A binder for this colicin E3/pyocin S6 family cytotoxin from Actinomycetes has to grip a site made mostly of loops, where prolines and aliphatic side chains lie among acidic groups. The problem is to cover the nonpolar patches while leaving the carboxylates and exposed backbone with polar partners. Nothing here was measured: structures and binding effects alike are computational predictions.

The target sequence: MSPAHPARTPRPSPSYLDECQKLPWNGESRWVDPTGKFVLTYDARHGGEIEAFHRKTGRHHAVLDILTGEPTKPAVKGRSINV

The starting minibinder, of 94 residues: MSAEDRAILARAIRLAARIELALASQGRQAIPIDDLDRLRSTRRGVARTRDLVVEAGDRDTRRVPSLRGRYRDAIRRLDRLIRILDRLIRERSQ

Structure prediction before any mutation:
Amino acid sequence: MSPAHPARTPRPSPSYLDECQKLPWNGESRWVDPTGKFVLTYDARHGGEIEAFHRKTGRHHAVLDILTGEPTKPAVKGRSINV
Amino acid sequence: MSAEDRAILARAIRLAARIELALASQGRQAIPIDDLDRLRSTRRGVARTRDLVVEAGDRDTRRVPSLRGRYRDAIRRLDRLIRILDRLIRERSQ
């Protein structure tokens, strides 16, 4: 029996997301970082980026390096997600 | 406590493995390290992680000397990756 096929851009692997816990979520994929403080999303555009948002507020925290998880860009004013 | 230092070491080992896999997989279905900005960003993250491991090792091996080899091996592994990344950056800069 074949595994389900993705209908869109696959999750990056290997990547920092391999260290993160995938949320049981019906919408767009989300992860929680190892500290539990951030919710992460993956944007496949422009070669792939991980966006980190504060788990409690949904406010943007940083863009993270796809392999290392290090912050590479600071918080973007006004960017948020629903948490 | 040394729990934070051990976590730094463990993350460094997993990071090294992740980058090694990404480099080995560049002709297959892995995340490509294919542009200069990405290579430079990854190199910065590896270098920062290396510095954290050095600092954690300085603290942790004073308490647990038997871990000295593990910290040294992790640092050597990260240094090798930095050399590889520096070579790739040079190649793409020309």

In the starting model, the binder's first helix set R14 and R18 against target E19, and L15 against target T68. Binder I31, in the following loop, lay along target P12 to S15 and I66. From the second helix, R38, S41 and R48 reached target G47, D65 and E70, respectively. A script chose the mutations, each time applying them to the best design so far, the baseline.

Benchmarked against the starting design, L15Y+R38A ranked far lower for predicted binding. The mutant could not be placed reliably on the target. Binder L15 had rested on target T68, and R38 had hydrogen-bonded to the backbone of target G47. A bulky ring might crowd the first contact, and alanine cannot make the second, but the two effects were not separable.

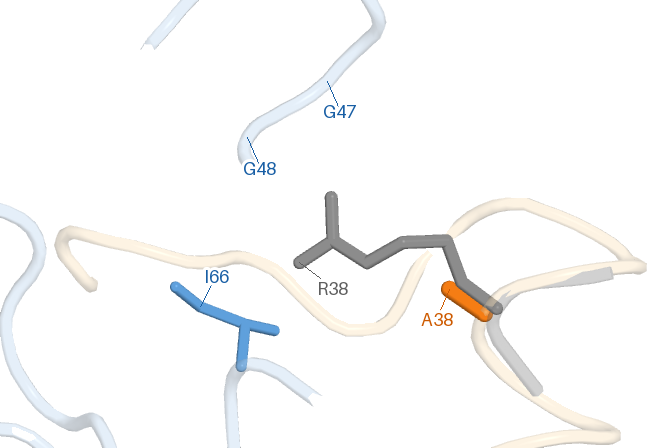
R38A on the earlier pose, near target G47, G48 and I66, with the old side chain gray, the new one orange and target residues blue. In every panel, a dashed line is a polar contact in that particular model; some don't hold up in repeat predictions, and the text doesn't count them.

With S41T+T49I, the complex was predicted to be more stable. In the binder's second helix, position 41 traded a hydrogen bond to target D65 for packing against it, while the previously unengaged position 49 now lay against target E70. Binder R11 also gained a salt bridge to that glutamate. Added nonpolar contact may have helped, though neither mutation could be credited alone. This pair became the baseline.

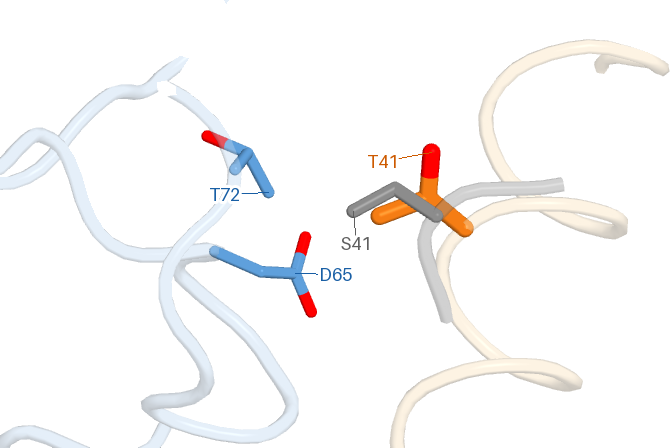
S41T beside target D65 and T72.

R38L+R48A+I49A came out as probably much looser than the baseline. No dependable pose emerged. The mutations removed the side chains responsible for the hydrogen bond to target G47 and for a salt bridge and packing at target E70, plausibly leaving the second helix too little to hold.

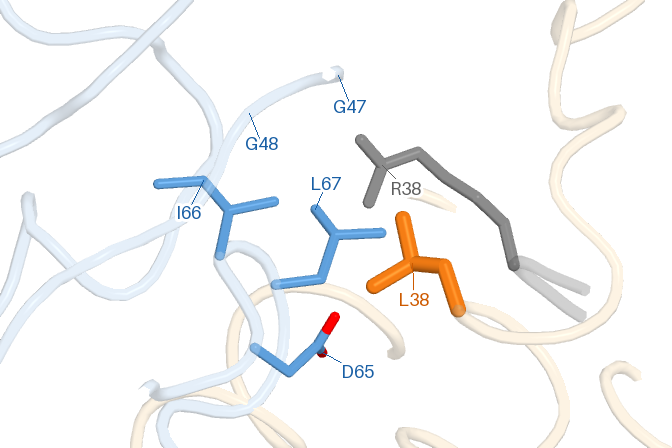
R38L on the earlier pose, near target G47, D65 and L67.

Against the baseline, R11H+R48E ranked far lower for predicted binding. Both binder arginines had formed salt bridges with target E70. H11 instead packed against target Y16 and hydrogen-bonded to target E19, while E48 put a negative charge close to target E70. That acid thus lost its partners and acquired a likely source of repulsion.

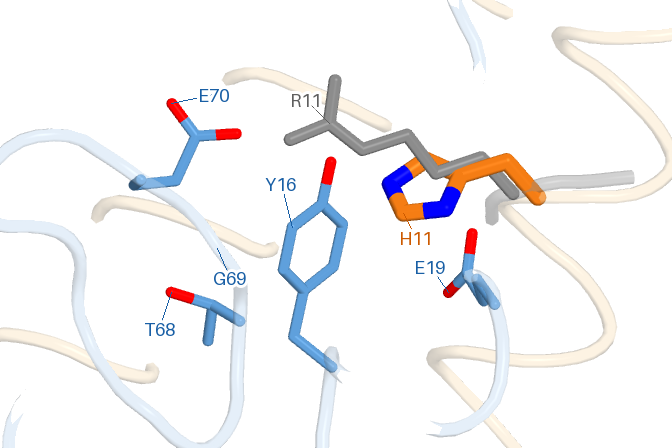
R11H with target Y16, E19 and E70.

With R11H alone, the modelled complex was more stable. The histidine gave up the salt bridge to target E70 but lay against target Y16 and E19, hydrogen-bonding to the latter. A compact ring that both packs and donates a hydrogen bond apparently suited this spot. The comparison also pinned the previous mutant's loss on R48E. R11H was carried forward.

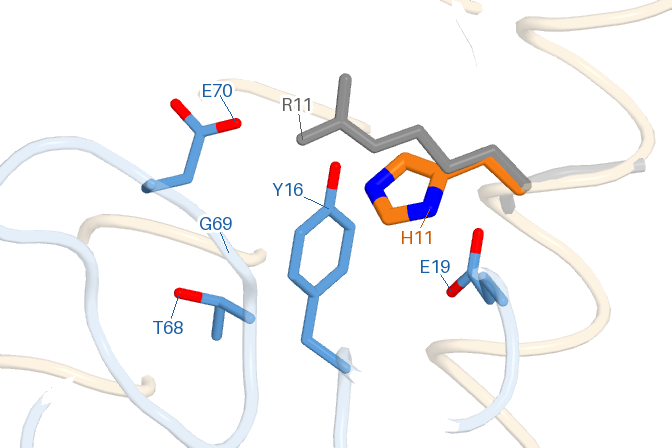
R11H among target Y16, E19, T68 and E70.

I19V+T42I was scored as probably looser than the baseline. Shortening position 19 in the first helix cost its contact with target L67, while position 42 in the second helix went from grazing target L67 and T68 to packing against L67. Covering that leucine from a different position brought no net benefit in this pair.

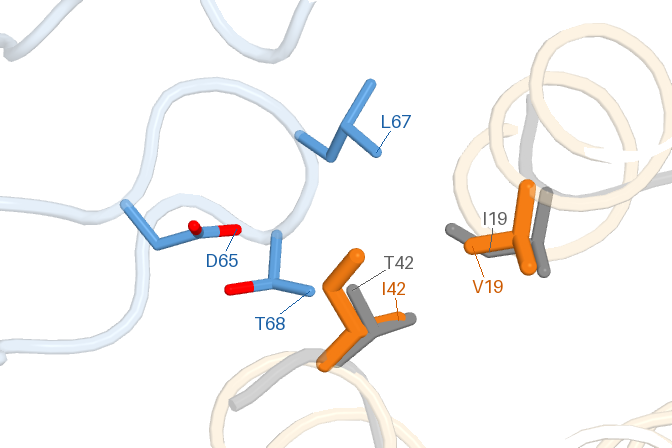
T42I and I19V near target D65, L67 and T68.

Next to the baseline, Q29N+T42I ranked lower in computed binding. Binder I42 again met target L67, as did R18, but I31 lost target I66. Loop residue 29 stayed peripheral, brushing target P10 and P12 instead of P14. Extra bulk at 42 may have disturbed the loop's seating, although the asparagine could equally have been responsible.

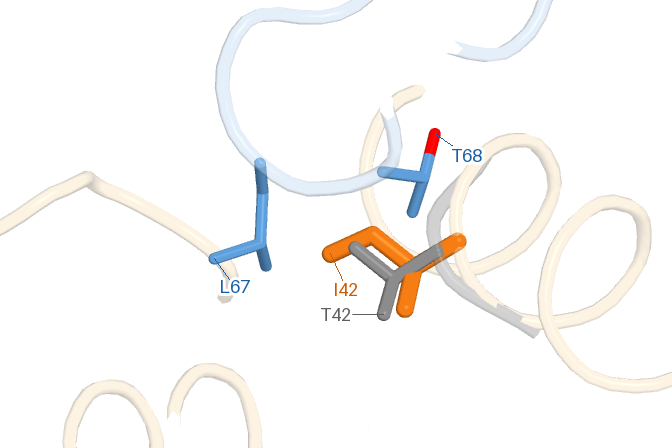
T42I beside target L67 and T68.

Given A7I+L21Q+V53A, the complex was expected to be less stable. Binder I7 reached target P34, which the alanine had not, but Q21 lost the leucine's contact with target P14; position 53 stayed off the interface. The pose shifted, with binder E4 and I8 engaging target K37 and T35, while H11, L15 and R18 lost target Y16, T68 and S15, respectively. The new contacts seem not to have repaid those given up.

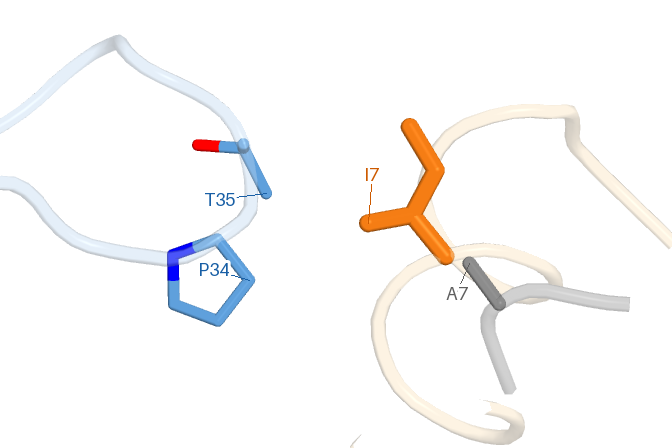
A7I with target P34 and T35.

Q29N+A30G+L36P was predicted to be looser than the baseline. None of these positions held the target firmly before or after. Binder R18 and R38 gained hydrogen bonds to the target backbone, while I19 lost target L67. The contacts explain little here; glycine may have loosened the binder's loop, or proline strained its second helix.

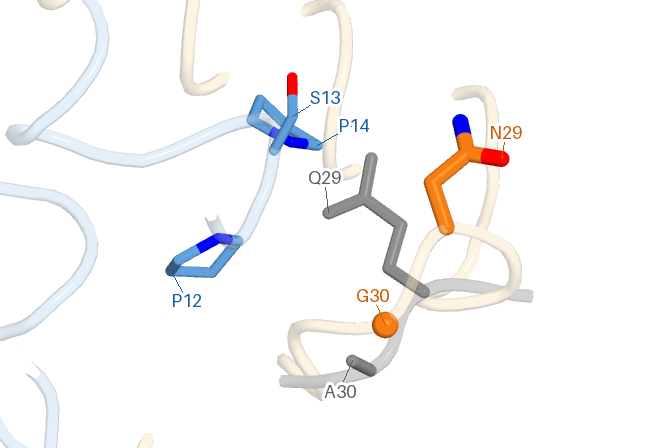
Q29N and A30G near target P12, S13 and P14.

Set against the baseline, L15G+R18Q+L21R ranked far lower for predicted binding. Its placement on the target was uncertain. Binder L15 and L21 had covered target T68 and P14, while R18 had packed against target P14 and S15, paired with E19 and hydrogen-bonded to the backbone of L67. Glutamine lacks arginine's charge and reach, but with both leucines also gone, the blame could not be divided.

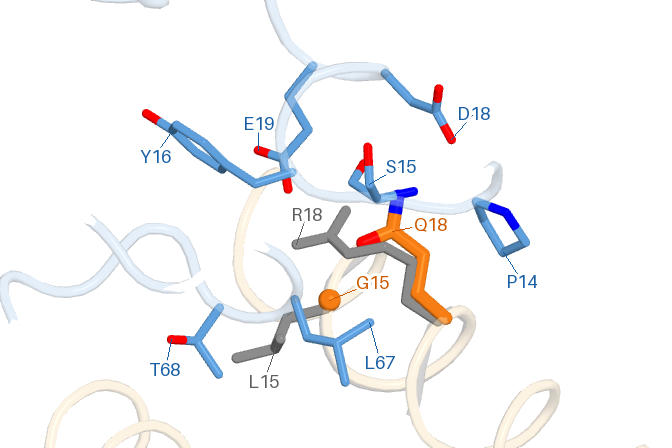
R18Q and L15G on the earlier pose, near target P14, E19, L67 and T68.

With T42Y, the computed complex was less stable. The ring packed against target L67 and T68, which threonine had only grazed, and binder R44 gained a salt bridge to target E70. However, H11 lost target Y16, and I31 lost target P12 and I66. Together with the T42I mutants, this suggested that a larger residue here makes local contact at the expense of fit elsewhere.

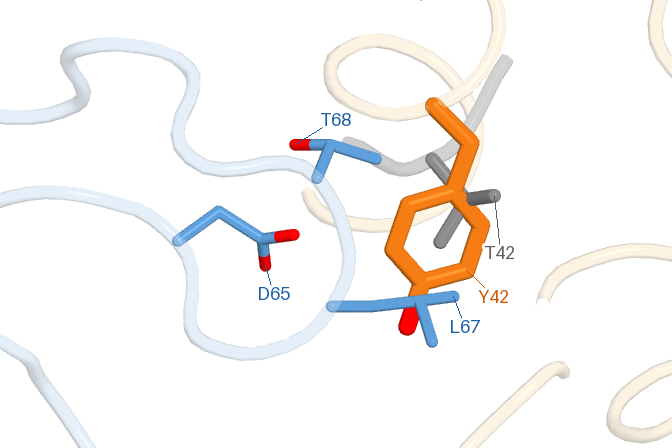
T42Y with target D65, L67 and T68.

A30L+I31L+R38Y was rated probably much looser than the baseline. The model found no convincing arrangement for it. Binder A30 had made no lasting contact, but I31 had fitted against target P12 and I66, and R38 by now formed a salt bridge with target D65. Tyrosine cannot supply that charge, and leucine's different branching may also have spoiled the loop's fit.

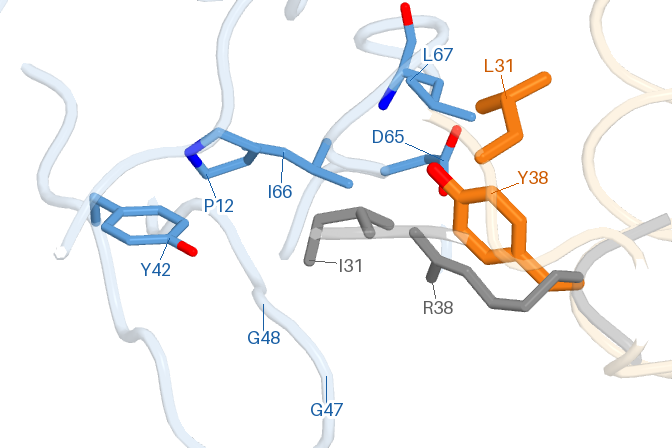
R38Y and I31L on the earlier pose, near target P12, D65, I66 and L67.

Compared with the baseline, A30G+R38K+R48E ranked far lower for predicted binding. Binder K38 preserved the salt bridge to target D65, and G30 merely skimmed target S13 and P14. E48 once more replaced a salt bridge to target E70 with like charges in close proximity. Given its earlier effect, that reversal was the likeliest cause.

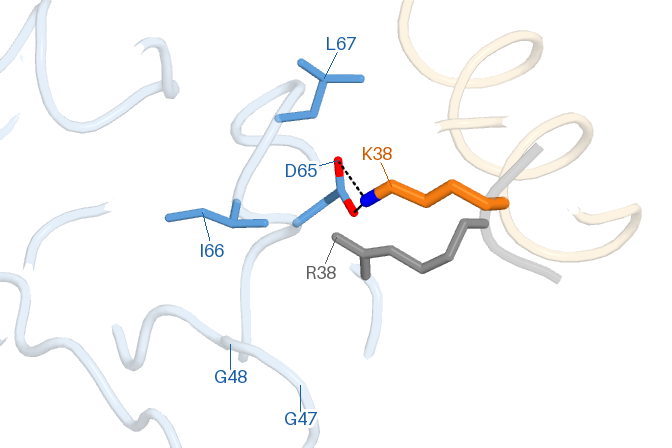
R38K near target G47, D65 and L67.

On acquiring A7I+I19V+T61A, the binder was predicted to form a more stable complex. I7, early in the first helix, packed against target P34 and T35, where alanine had made no regular contact. V19 kept only a slight touch on target L67, but binder R18 now packed against that leucine; position 61 remained uninvolved. Extending the nonpolar interface plausibly helped, although A7I and I19V had each appeared in a lower-ranked mutant, so context mattered. All three were carried forward.

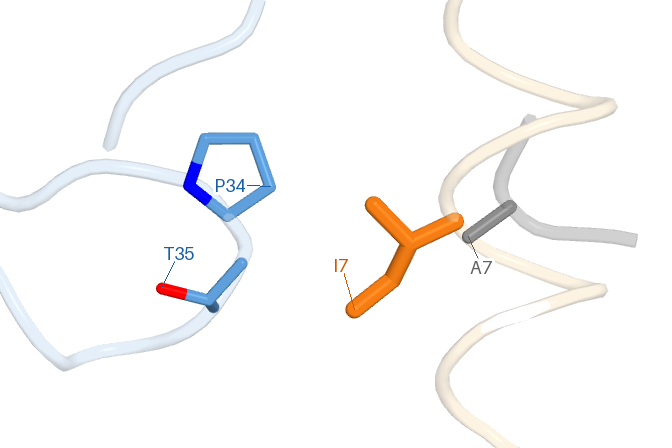
A7I against target P34 and T35.

L15A+L21Q+A22T registered as probably looser than the baseline. In the first helix, A15 only brushed target T68 and E19, Q21 retained contact with target P14, and T22 newly reached target L67, against which R18 stopped packing. Binder H11 and R18 gained hydrogen bonds, but these apparently did not compensate for replacing the leucines with smaller or more polar side chains.

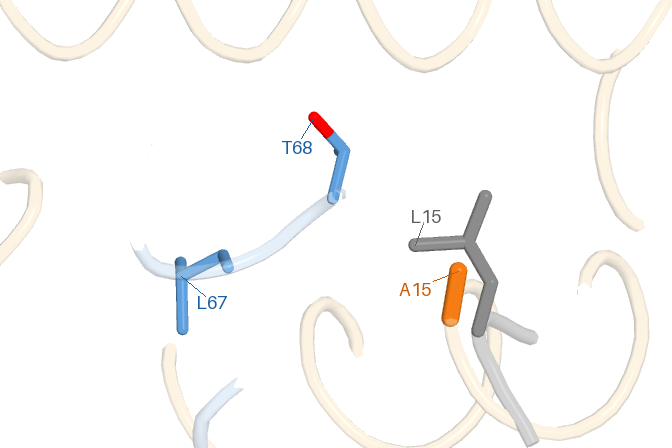
L15A near target L67 and T68.

Benchmarked against the baseline, L23I+Q29N+R80A ranked far lower in modelled binding. Binder positions 23 and 80 had no persistent target contact in either form, and 29 lost only a faint one with target S13 and P14. Yet the pose moved: I7 left target P34, and L15 slid from target T68 to L67. The mutated residues' contacts did not account for this; an effect on the binder's own fold is possible.

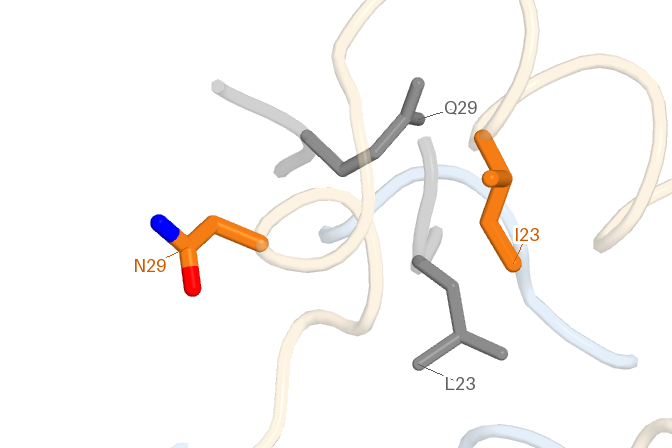
Q29N and L23I, with the old binder laid onto the new pose and no target residue close enough to draw.

With L15Y+R18K, the complex was expected to be much less stable. No trustworthy pose was obtained. Lysine keeps the charge with which binder R18 paired with target E19, but lacks the broad guanidinium group suited to reaching the backbone of target L67 as well. Tyrosine in place of the leucine on target T68 was again a suspect too.

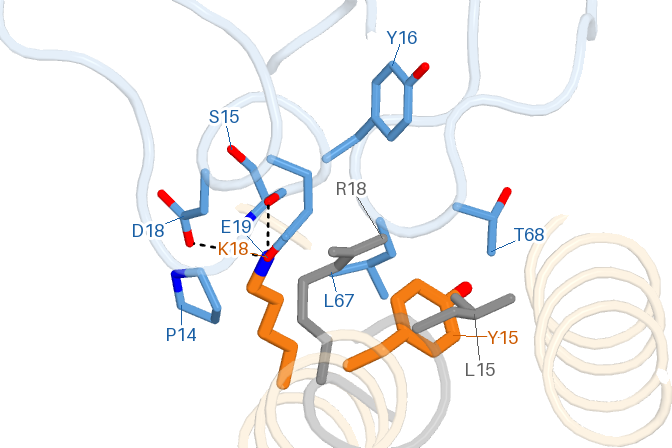
R18K and L15Y near target P14, E19, L67 and T68.

R14M+R18P was judged probably much looser than the baseline. It too lacked a well-defined position on the target. Both binder arginines had contacted target E19, and neither replacement offers a positive charge. Proline also removes the side chain that had spanned target P14 to L67, and probably distorts the first helix.

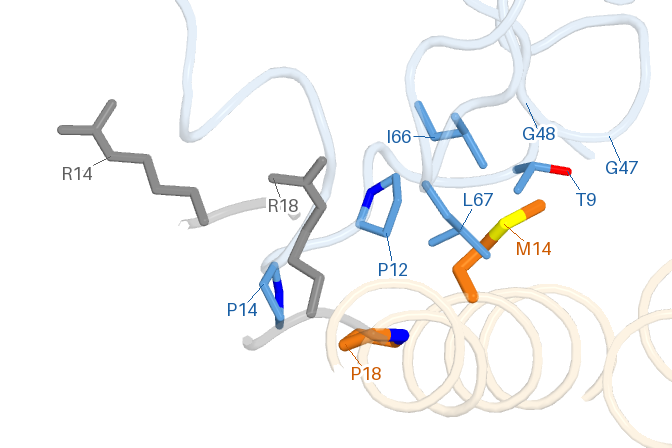
R18P and R14M with target P12, P14, I66 and L67.

Against the baseline, R70E ranked about equally for predicted binding. This position in the binder's third helix made no sustained target contact with either side chain, which probably explains why a charge reversal mattered so little here, unlike at 48. The baseline was retained.

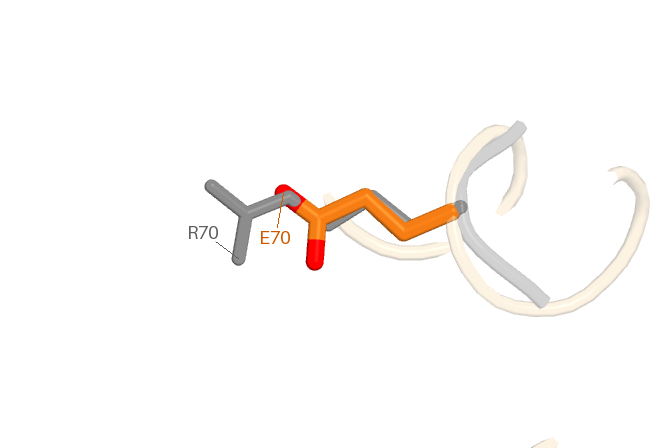
Binder R70E, with no target residue close enough to draw.

The best design overall carried A7I+R11H+I19V+S41T+T49I+T61A. It ranked far above the start for predicted binding, with a confidently modelled interface.

Its sequence: MSAEDRIILAHAIRLAARVELALASQGRQAIPIDDLDRLRTTRRGVARIRDLVVEAGDRDARRVPSLRGRYRDAIRRLDRLIRILDRLIRERSQ

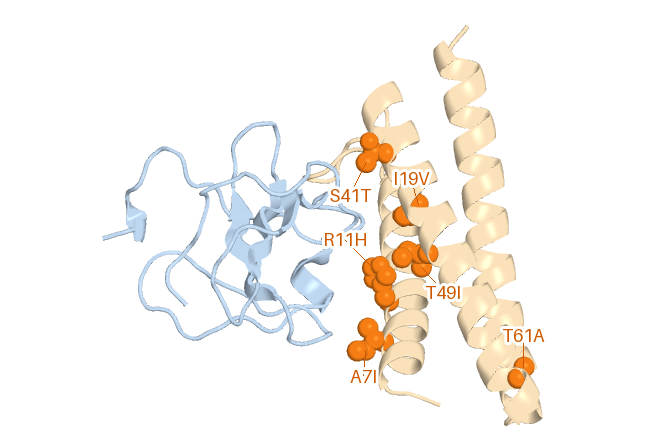
The whole final complex, with the target pale blue, the binder pale orange and side chains that differ from the start as orange spheres.

For this target, the predictions favor positive charges facing its acids, surrounded by moderately sized nonpolar side chains. Binder R18 is central, pairing with target E19, hydrogen-bonding to the backbone of L67 and packing along P14 and S15. R48 pairs with target E70 and R38 with target D65, although 18 and 38 were never mutated alone. At binder position 11, histidine is preferred to arginine, fitting against target Y16 and E19, with R14 also resting on that glutamate.

The favored packing comes from binder I7 on target P34 and T35, L15 on T68, L21 on P14 and T41 on D65, with loop residue I31 across target P12, S15, I66 and L67. The predictions argue most clearly against an acid at binder position 48 and against enlarging T42. With less certainty, since these mutations came in groups, they also discourage replacing R18, R38, L15 or L21, or remodelling the loop from 29 to 31. New contacts tended not to pay when they unseated established ones.